Q: What are the two sequences?

A: The target, molybdenum cofactor guanylyltransferase: MTAFTGVILAGGQGSRMGGQDKGLLIMRGEPLYQHVLQRLRPQVDIVLISANRNIDHYQLSGCQVVTDSIKDYPGPLAGMLSGLRNSPTEWVVFCACDTPNIPGDLVARLWQQRNNALVVWVKSSQRDHPTLALMNKAIADDLEAWLMRGERRLMQFMREHGGHSVSFSDPESAFSNINTPDDLVEQEKS

The starting 65-residue minibinder: IPDWLRRAEPGAIRELIRINAEMLPAPLLRRFFERQVRGRLEADPGDPAAAAALRELERHLREAR

Predicted starting complex, target first:
């Protein structure tokens, strides 16, 4: 039976919101990262949280918090590398903290449709979701080299390392990002 | 009370209020935080950290209107 580590990416840029920690925005009475955690934890053997701020708060989850080894790097790649390096398992699933409605069988579908690839990501009906991805630890050295060259394009990294998307027919709302005040208000309209 | 909020120190609650005040409209900010902060003051009326969290919340609620 294959073991999985889940990594919640909570260290992303908050460019439009002045660098706010998106993972701690409250939706339906819970921080965004907690919604992801509640859906991801049943699907994996252990969860790590990738965060560079408010570490004490994320530690209240009981999950190990990992910080970027490559400092001051924008985007999700540094958090993904830290997740791969700190994972106790060969296979790691990544979820951005701003996708609070992920399917309950996300990991199973990525796993079963990987076709021997070392990296796969979610494609919904409308778009690719590269921060919802399954990666093998074997690509960690390649990811580090990618970062050290100053490359930022996650999709390009994944494609150049034999990756492909996995199609999900779920409603688009399962993969919606929470980015704006209107997004948060919309989530309150259950 | 959610487990994460129950375990949070009042200083951590104050920081959550600050983070959320720019994103949540006043009704939601009040809905999520006011009862929790007032509940802590009811349990310990002399708690200066809980009082500070309440003042932080009320400041943002006034500024939103």
């Amino acid at each position: 039976m294959t073991a999985f580590t889940g990594v919640i990416l909570a260290g992303g840029q908050g460019s439009r919101m002045g660098g706010q920690d998106k993972g701690l925005l409250i939706m339906r009475g819970e921080p965004l990262y907690q919604h992801v955690l509640q859906r991801l934890r049943p699907q994996v053997d252990i969860v790590l949280i990738s965060a560079n701020r408010n570490i004490d708060h994320y530690q209240l989850s009981g999950c190990q918090v990992v910080t970027d080894s490559i400092k001051d790097y924008p985007g999700p790649l540094a958090g993904m590398l830290s997740g791969l390096r700190n994972s106790p398992t060969e296979w790691v699933v990544f979820c951005a903290c701003d996708t609070p409605n992920i399917p309950g069988d996300l990991v199973a579908r990525l796993w079963q449709q990987r076709n021997n690839a070392l990296v796969v990501w979610v494609k919904s009906s409308q778009r690719d979701h590269p921060t919802l991805a399954l990666m093998n630890k074997a690509i960690a050295d390649d990811l580090e080299a990618w970062l050290m060259r100053g490359e930022r394009r996650l999709m390009q990294f994944m494609r150049e390392h034999g990756g492909h998307s996995v199609s999900f027919s779920d409603p688009e709302s399962a993969f919606s990002n929470i980015n704006t005040p209107d997004d948060l208000v919309e989530q309150e309209k259950s | 009370i959610p487990d994460w909020l129950r375990r949070a120190e009042p200083g951590a609650i104050r920081e959550l209020i600050r983070i959320n005040a720019e994103m949540l409209p006043a009704p939601l900010l009040r809905r999520f935080f006011e009862r929790q902060v007032r509940g802590r003051l009811e349990a310990d009326p002399g708690d200066p950290a809980a009082a500070a969290a309440l003042r932080e919340l009320e400041r943002h609620l006034r500024e939103a209107r």

Q: Where do they meet?

A: The site spans the target's loop from Q20 to P31, a helical patch around H57 and L60, and another helix from P181 to E188. All structures and binding outcomes here are computed, not measured.

Q: How does the binder mutant R7W+A12L fare?

A: It scores above the start and becomes the running best. In helix 2, A12 touches only target H57, whereas leucine also reaches D56 and L60, plausibly burying more surface. In helix 1, W7 gives up arginine's hydrogen bond to the target L60 backbone and finds no lasting partner.

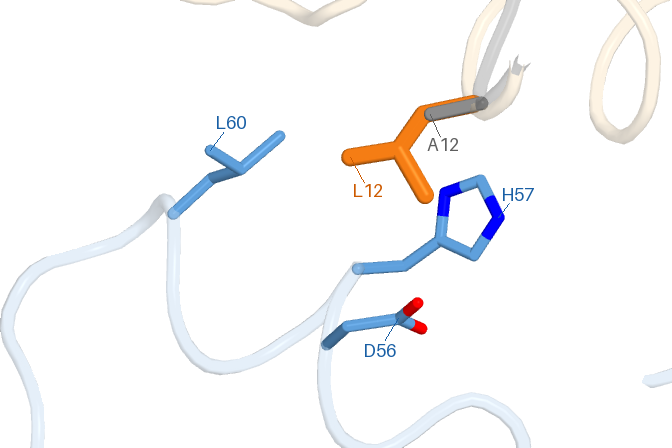
A12L beside target D56, H57 and L60, with the old side chain gray, the new orange and target residues blue. The close-ups each come from a single predicted structure, whose polar contacts are dashed; some don't hold up in repeat predictions, and the text doesn't count them.

Q: What about L24F+F33Y?

A: The predicted effect is strongly negative. The binder's loop residue L24 rests against target L184, and F33, in helix 3, against target I26. Extra bulk or a buried hydroxyl could disturb these greasy contacts, but the mutant has no reliable placement to inspect.

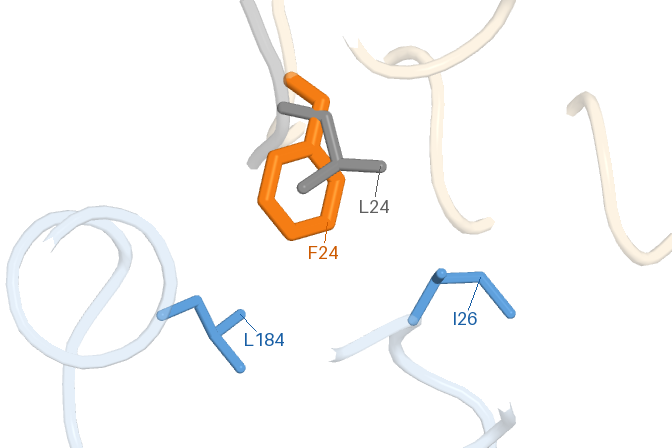
L24F with target I26 and L184.

Q: And L16F+R31Y?

A: This pair scores far below the running best, with no trustworthy docking. Binder L16, in helix 2, lies against target L24 and H57, where a ring may not fit. R31, in helix 3, only grazes target E188, though tyrosine removes a complementary charge.

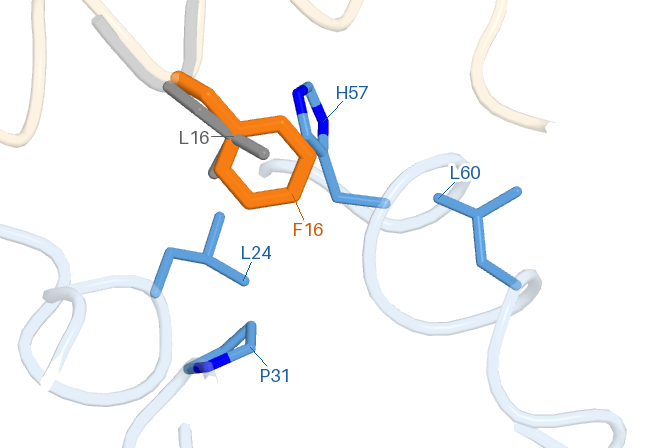
L16F with target L24, P31, H57 and L60.

Q: What does W7R do alone?

A: It is predicted to be tolerated, with essentially no change, so W7 stays. Arginine regains its hydrogen bond to the target L60 backbone, while binder M23 loses touch with target M17. This points to A12L as the source of the earlier gain.

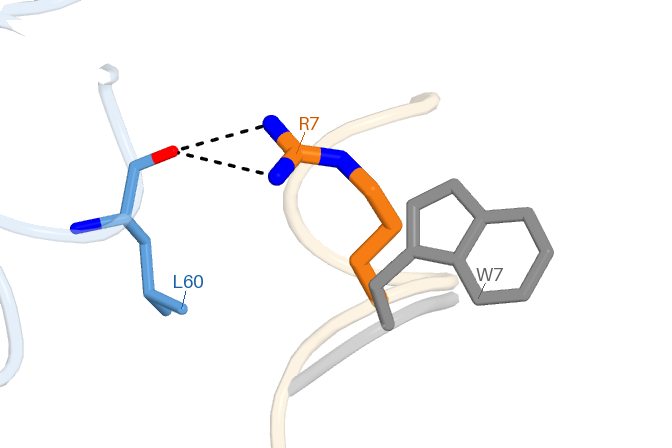
W7R near target L60.

Q: How about L12D+I19S?

A: It is computed to be very unfavorable, and its position is uncertain. L12 covers target D56, H57 and L60, while I19, also in helix 2, meets target Q20 and L24. Both mutations remove hydrophobic surface, and aspartate may repel target D56.

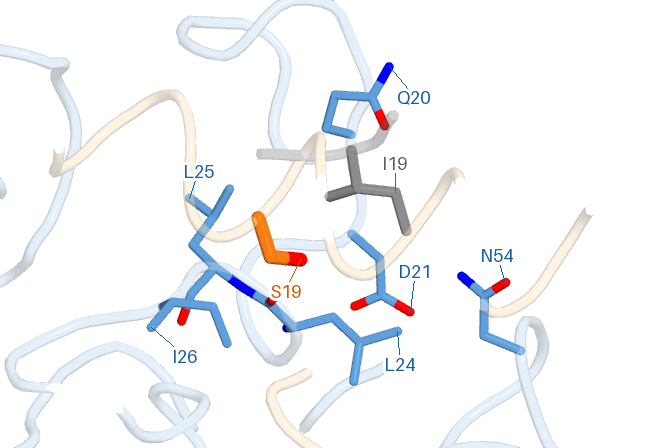
I19S overlaid on the earlier pose, near target Q20 and L24.

Q: And E22P+M23K?

A: Predicted affinity drops sharply, leaving no dependable model of the complex. E22 touches target Q20, and M23 nestles among target M17, L25, T180, P181 and L184. Proline could distort helix 2, and lysine would bring charge into a largely nonpolar hollow.

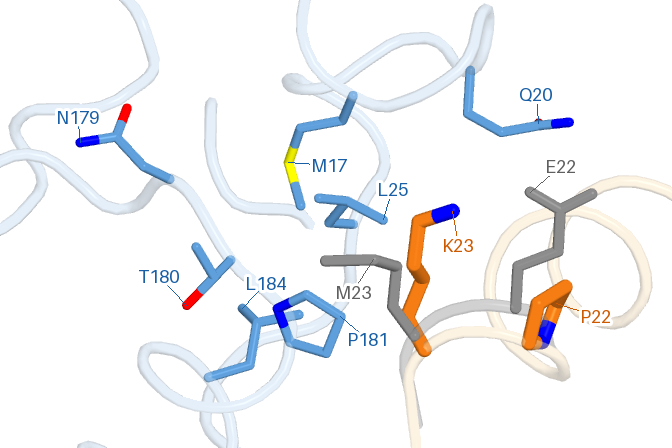
E22P+M23K with target M17, Q20, L25, P181 and L184.

Q: What happens with F32W?

A: The mutation is predicted to be advantageous and joins the running best. This helix 3 ring keeps target I26 and G29 but loses R28, while binder W4 gains a hydrogen bond to target E30. The larger ring may seat the binder better, though its own contacts show no obvious gain.

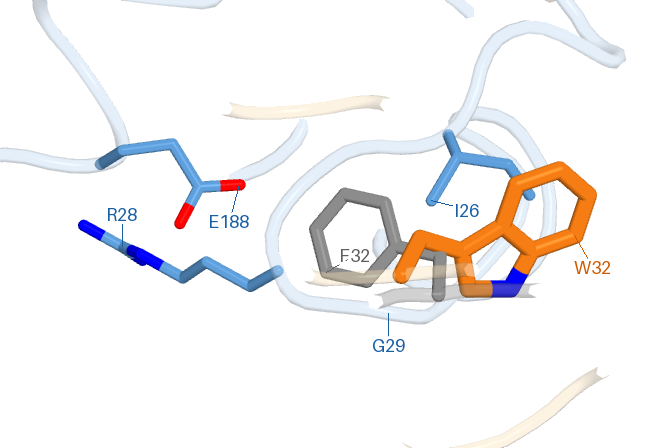
F32W beside target I26, R28 and G29.

Q: What about M23F?

A: It is expected to reduce affinity greatly. Phenylalanine keeps methionine's contacts with target M17 and Q20 but trades L25 for P181, and binder W4 loses target I26. The rigid ring may shift the binder.

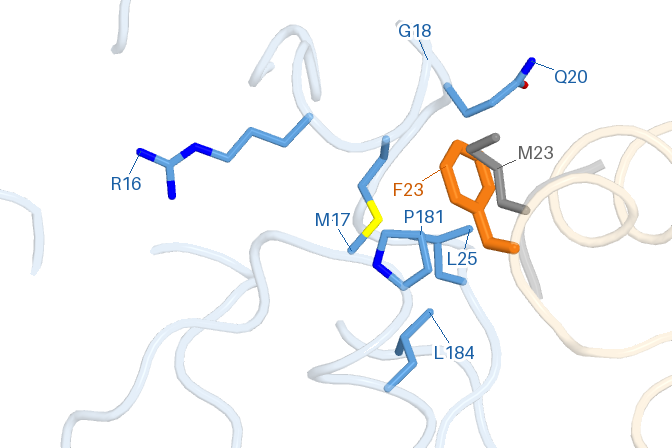
M23F among target M17, Q20, L25 and P181.

Q: And L12G?

A: The predicted effect is negative. Glycine gives up leucine's hold on target D56, H57 and L60, and also tends to loosen helices. Binder L16 loses target L24, and W4 its hydrogen bond to target E30.

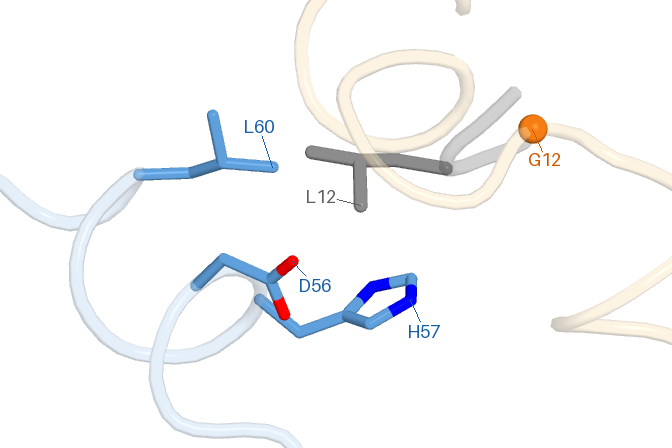
L12G opposite target D56, H57 and L60.

Q: How does L12Q+N20D do?

A: It scores far below the running best and cannot be placed reliably. Glutamine makes position 12 polar. N20, in helix 2, hydrogen-bonds to the backbone of target L24 and I26; aspartate lacks its side-chain donor, so that pairing probably suffers.

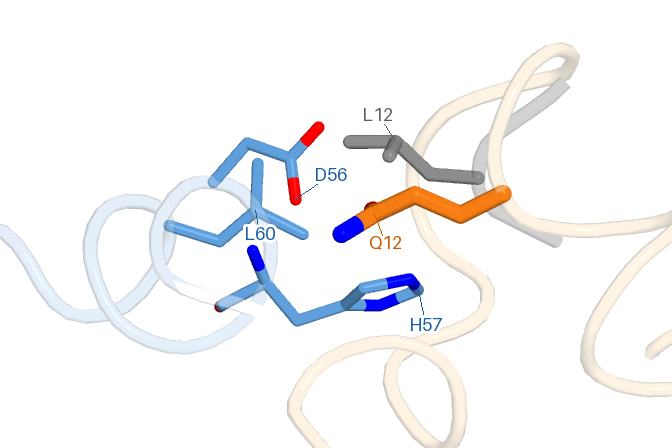
L12Q overlaid on the earlier pose, by target D56, H57 and L60.

Q: What if L12G and M23F come together?

A: The combination is computed to be unfavorable, though less so than M23F alone. G12 merely brushes target H57, and W4's bond to target E30 disappears. F23 now retains target L25 and adds T180, P181 and L184. Perhaps the binder settles differently, but these extra contacts bring no net gain.

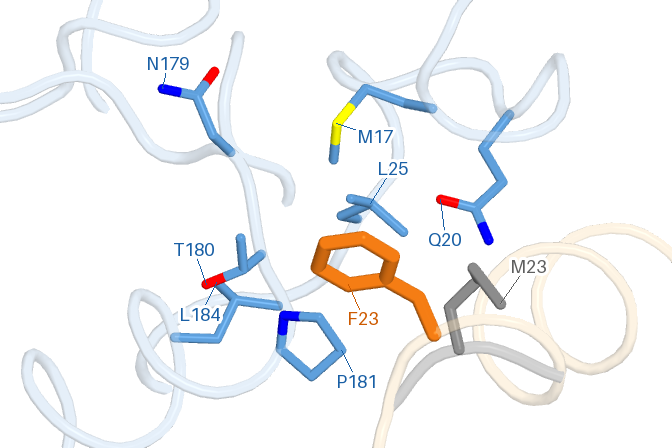
M23F with target M17, Q20, L25, T180, P181 and L184.

Q: And I19Y+Q36Y?

A: This mutant is predicted to be severely damaging. Both original residues touch the target only lightly here. Y19 leans on target L24 and hydrogen-bonds to N54, while Y36, in helix 3, bonds to the target G29 backbone. Binder W4 loses its bond to target E30, but the contacts hardly explain so large a fall.

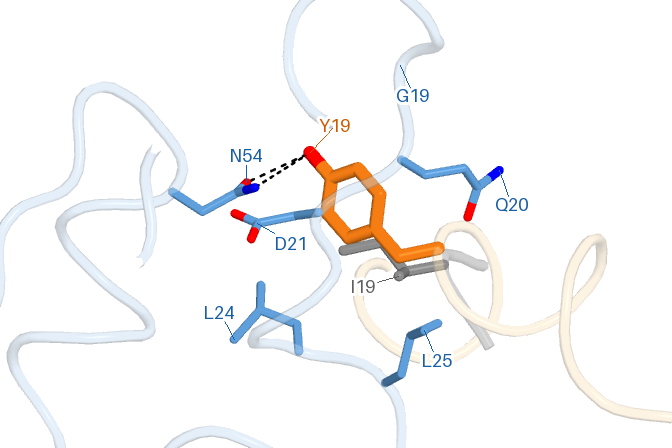
I19Y near target L24 and N54.

Q: What about N20M+L24W?

A: The predicted effect is strongly negative, with no convincing bound arrangement. Methionine cannot make N20's hydrogen bonds to the target backbone. Binder L24 only skims target I26 and L184, and tryptophan might crowd that spot.

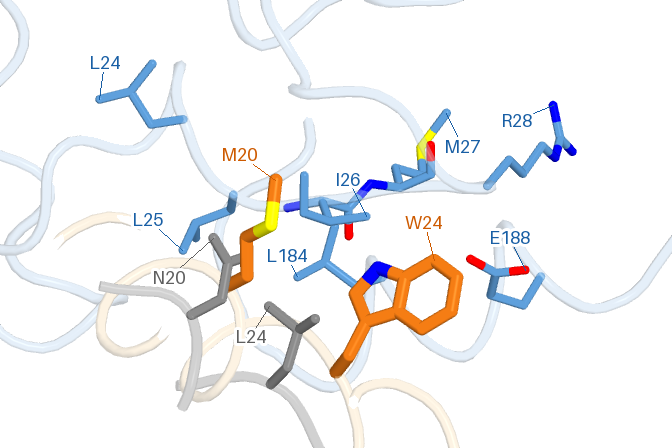
N20M+L24W overlaid on the earlier pose, with target L24, I26 and L184.

Q: And L16I+P25K?

A: These are expected to reduce affinity steeply, and the docking becomes uncertain. Binder L16 contacts target L24, and isoleucine branches closer to the backbone. The loop residue P25 sits against target P181 and V185; lysine would sacrifice its rigidity and add charge.

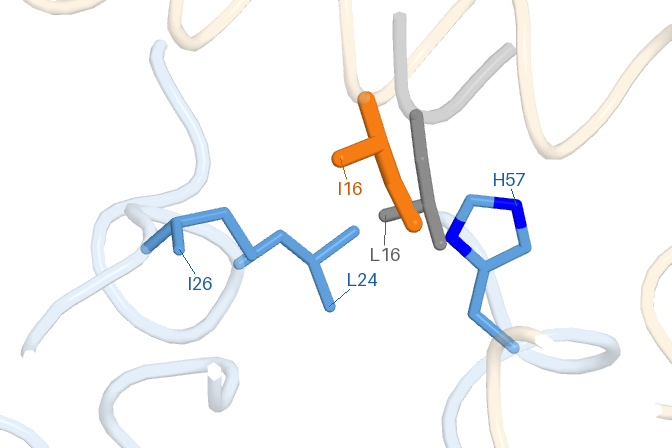
L16I with target L24, I26 and H57.

Q: How does L12F+L28I fare?

A: It scores well below the running best, a large loss with no credible placement. L12 fits against target D56, H57 and L60, and L28, in helix 3, against target V185 and E188. Both replacements are hydrophobic, suggesting that shape matters at one or both positions.

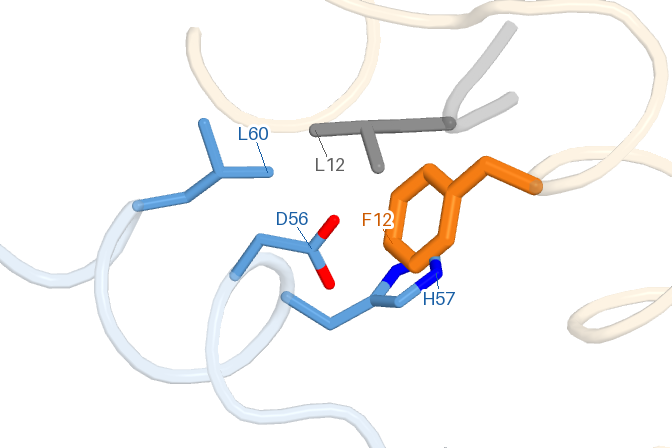
L12F overlaid on the earlier pose, facing target D56, H57 and L60.

Q: What about N20A+W32D?

A: The pair is computed to be highly unfavorable, and its binding mode is unresolved. Alanine removes the amide that bonds to the target backbone, while aspartate replaces the ring covering target I26 and G29 with a charge. Either could be responsible.

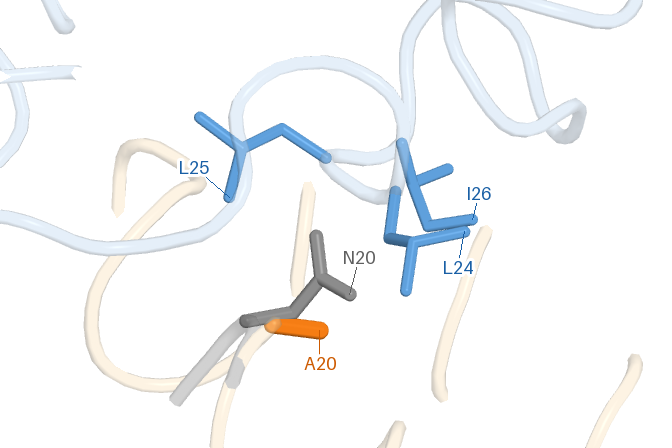
N20A overlaid on the earlier pose, beside target L24, L25 and I26.

Q: And W4Y+W7R?

A: This is expected to enhance affinity greatly, and it becomes the running best. Like W4, Y4 in helix 1 contacts target I26 and P31, but it also lies against G29 and E30, hydrogen-bonding to the G29 backbone instead of E30. R7 recovers its bond to the target L60 backbone. W7R alone was neutral in an earlier design, so tyrosine probably contributes most, though it is never tested separately.

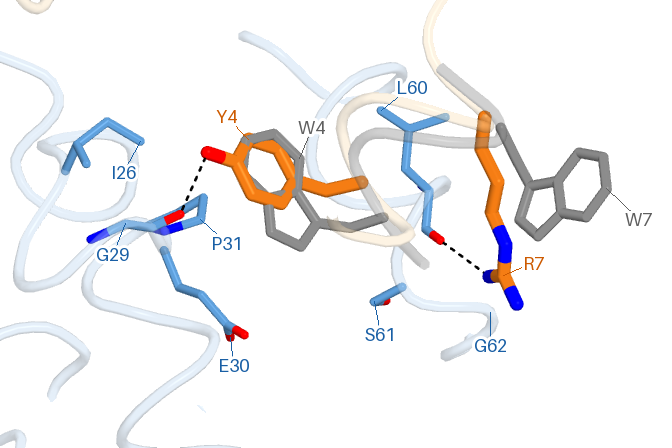
W4Y+W7R with target I26, G29, E30, P31 and L60.

Q: Which design is best overall?

A: That last mutant, which carries W4Y+A12L+F32W relative to the start and scores far above it, with a confidently predicted interface.

Its sequence: IPDYLRRAEPGLIRELIRINAEMLPAPLLRRWFERQVRGRLEADPGDPAAAAALRELERHLREAR

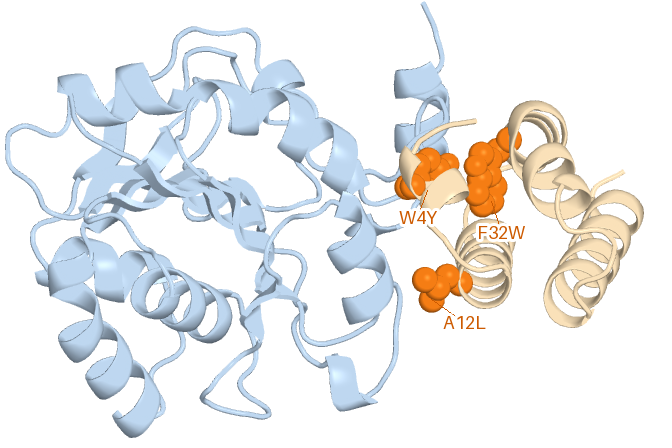
The final complex, target pale blue and binder pale orange, with side chains that differ from the start as orange spheres.

Q: What does this target want from a binder?

A: The predictions favor aromatics along the target's I26–P31 loop, with tyrosine at binder position 4 and tryptophan at 32. They favor leucine at 12, over target H57 and L60, and flexible methionine at 23, between target L25 and P181.

Binder N20 supplies backbone hydrogen bonds, L16 and I19 cover target L24, and binder L24, P25 and L28 line the target's P181–E188 helix, where R31 pairs with E188. These look worth keeping, although they are changed only in paired mutations.

The predictions disfavor glycine at 12 and phenylalanine at 23. Less certainly, they argue against replacing N20 or putting charge or extra bulk into the aliphatic contacts. New hydrogen bonds alone do not guarantee better predicted binding.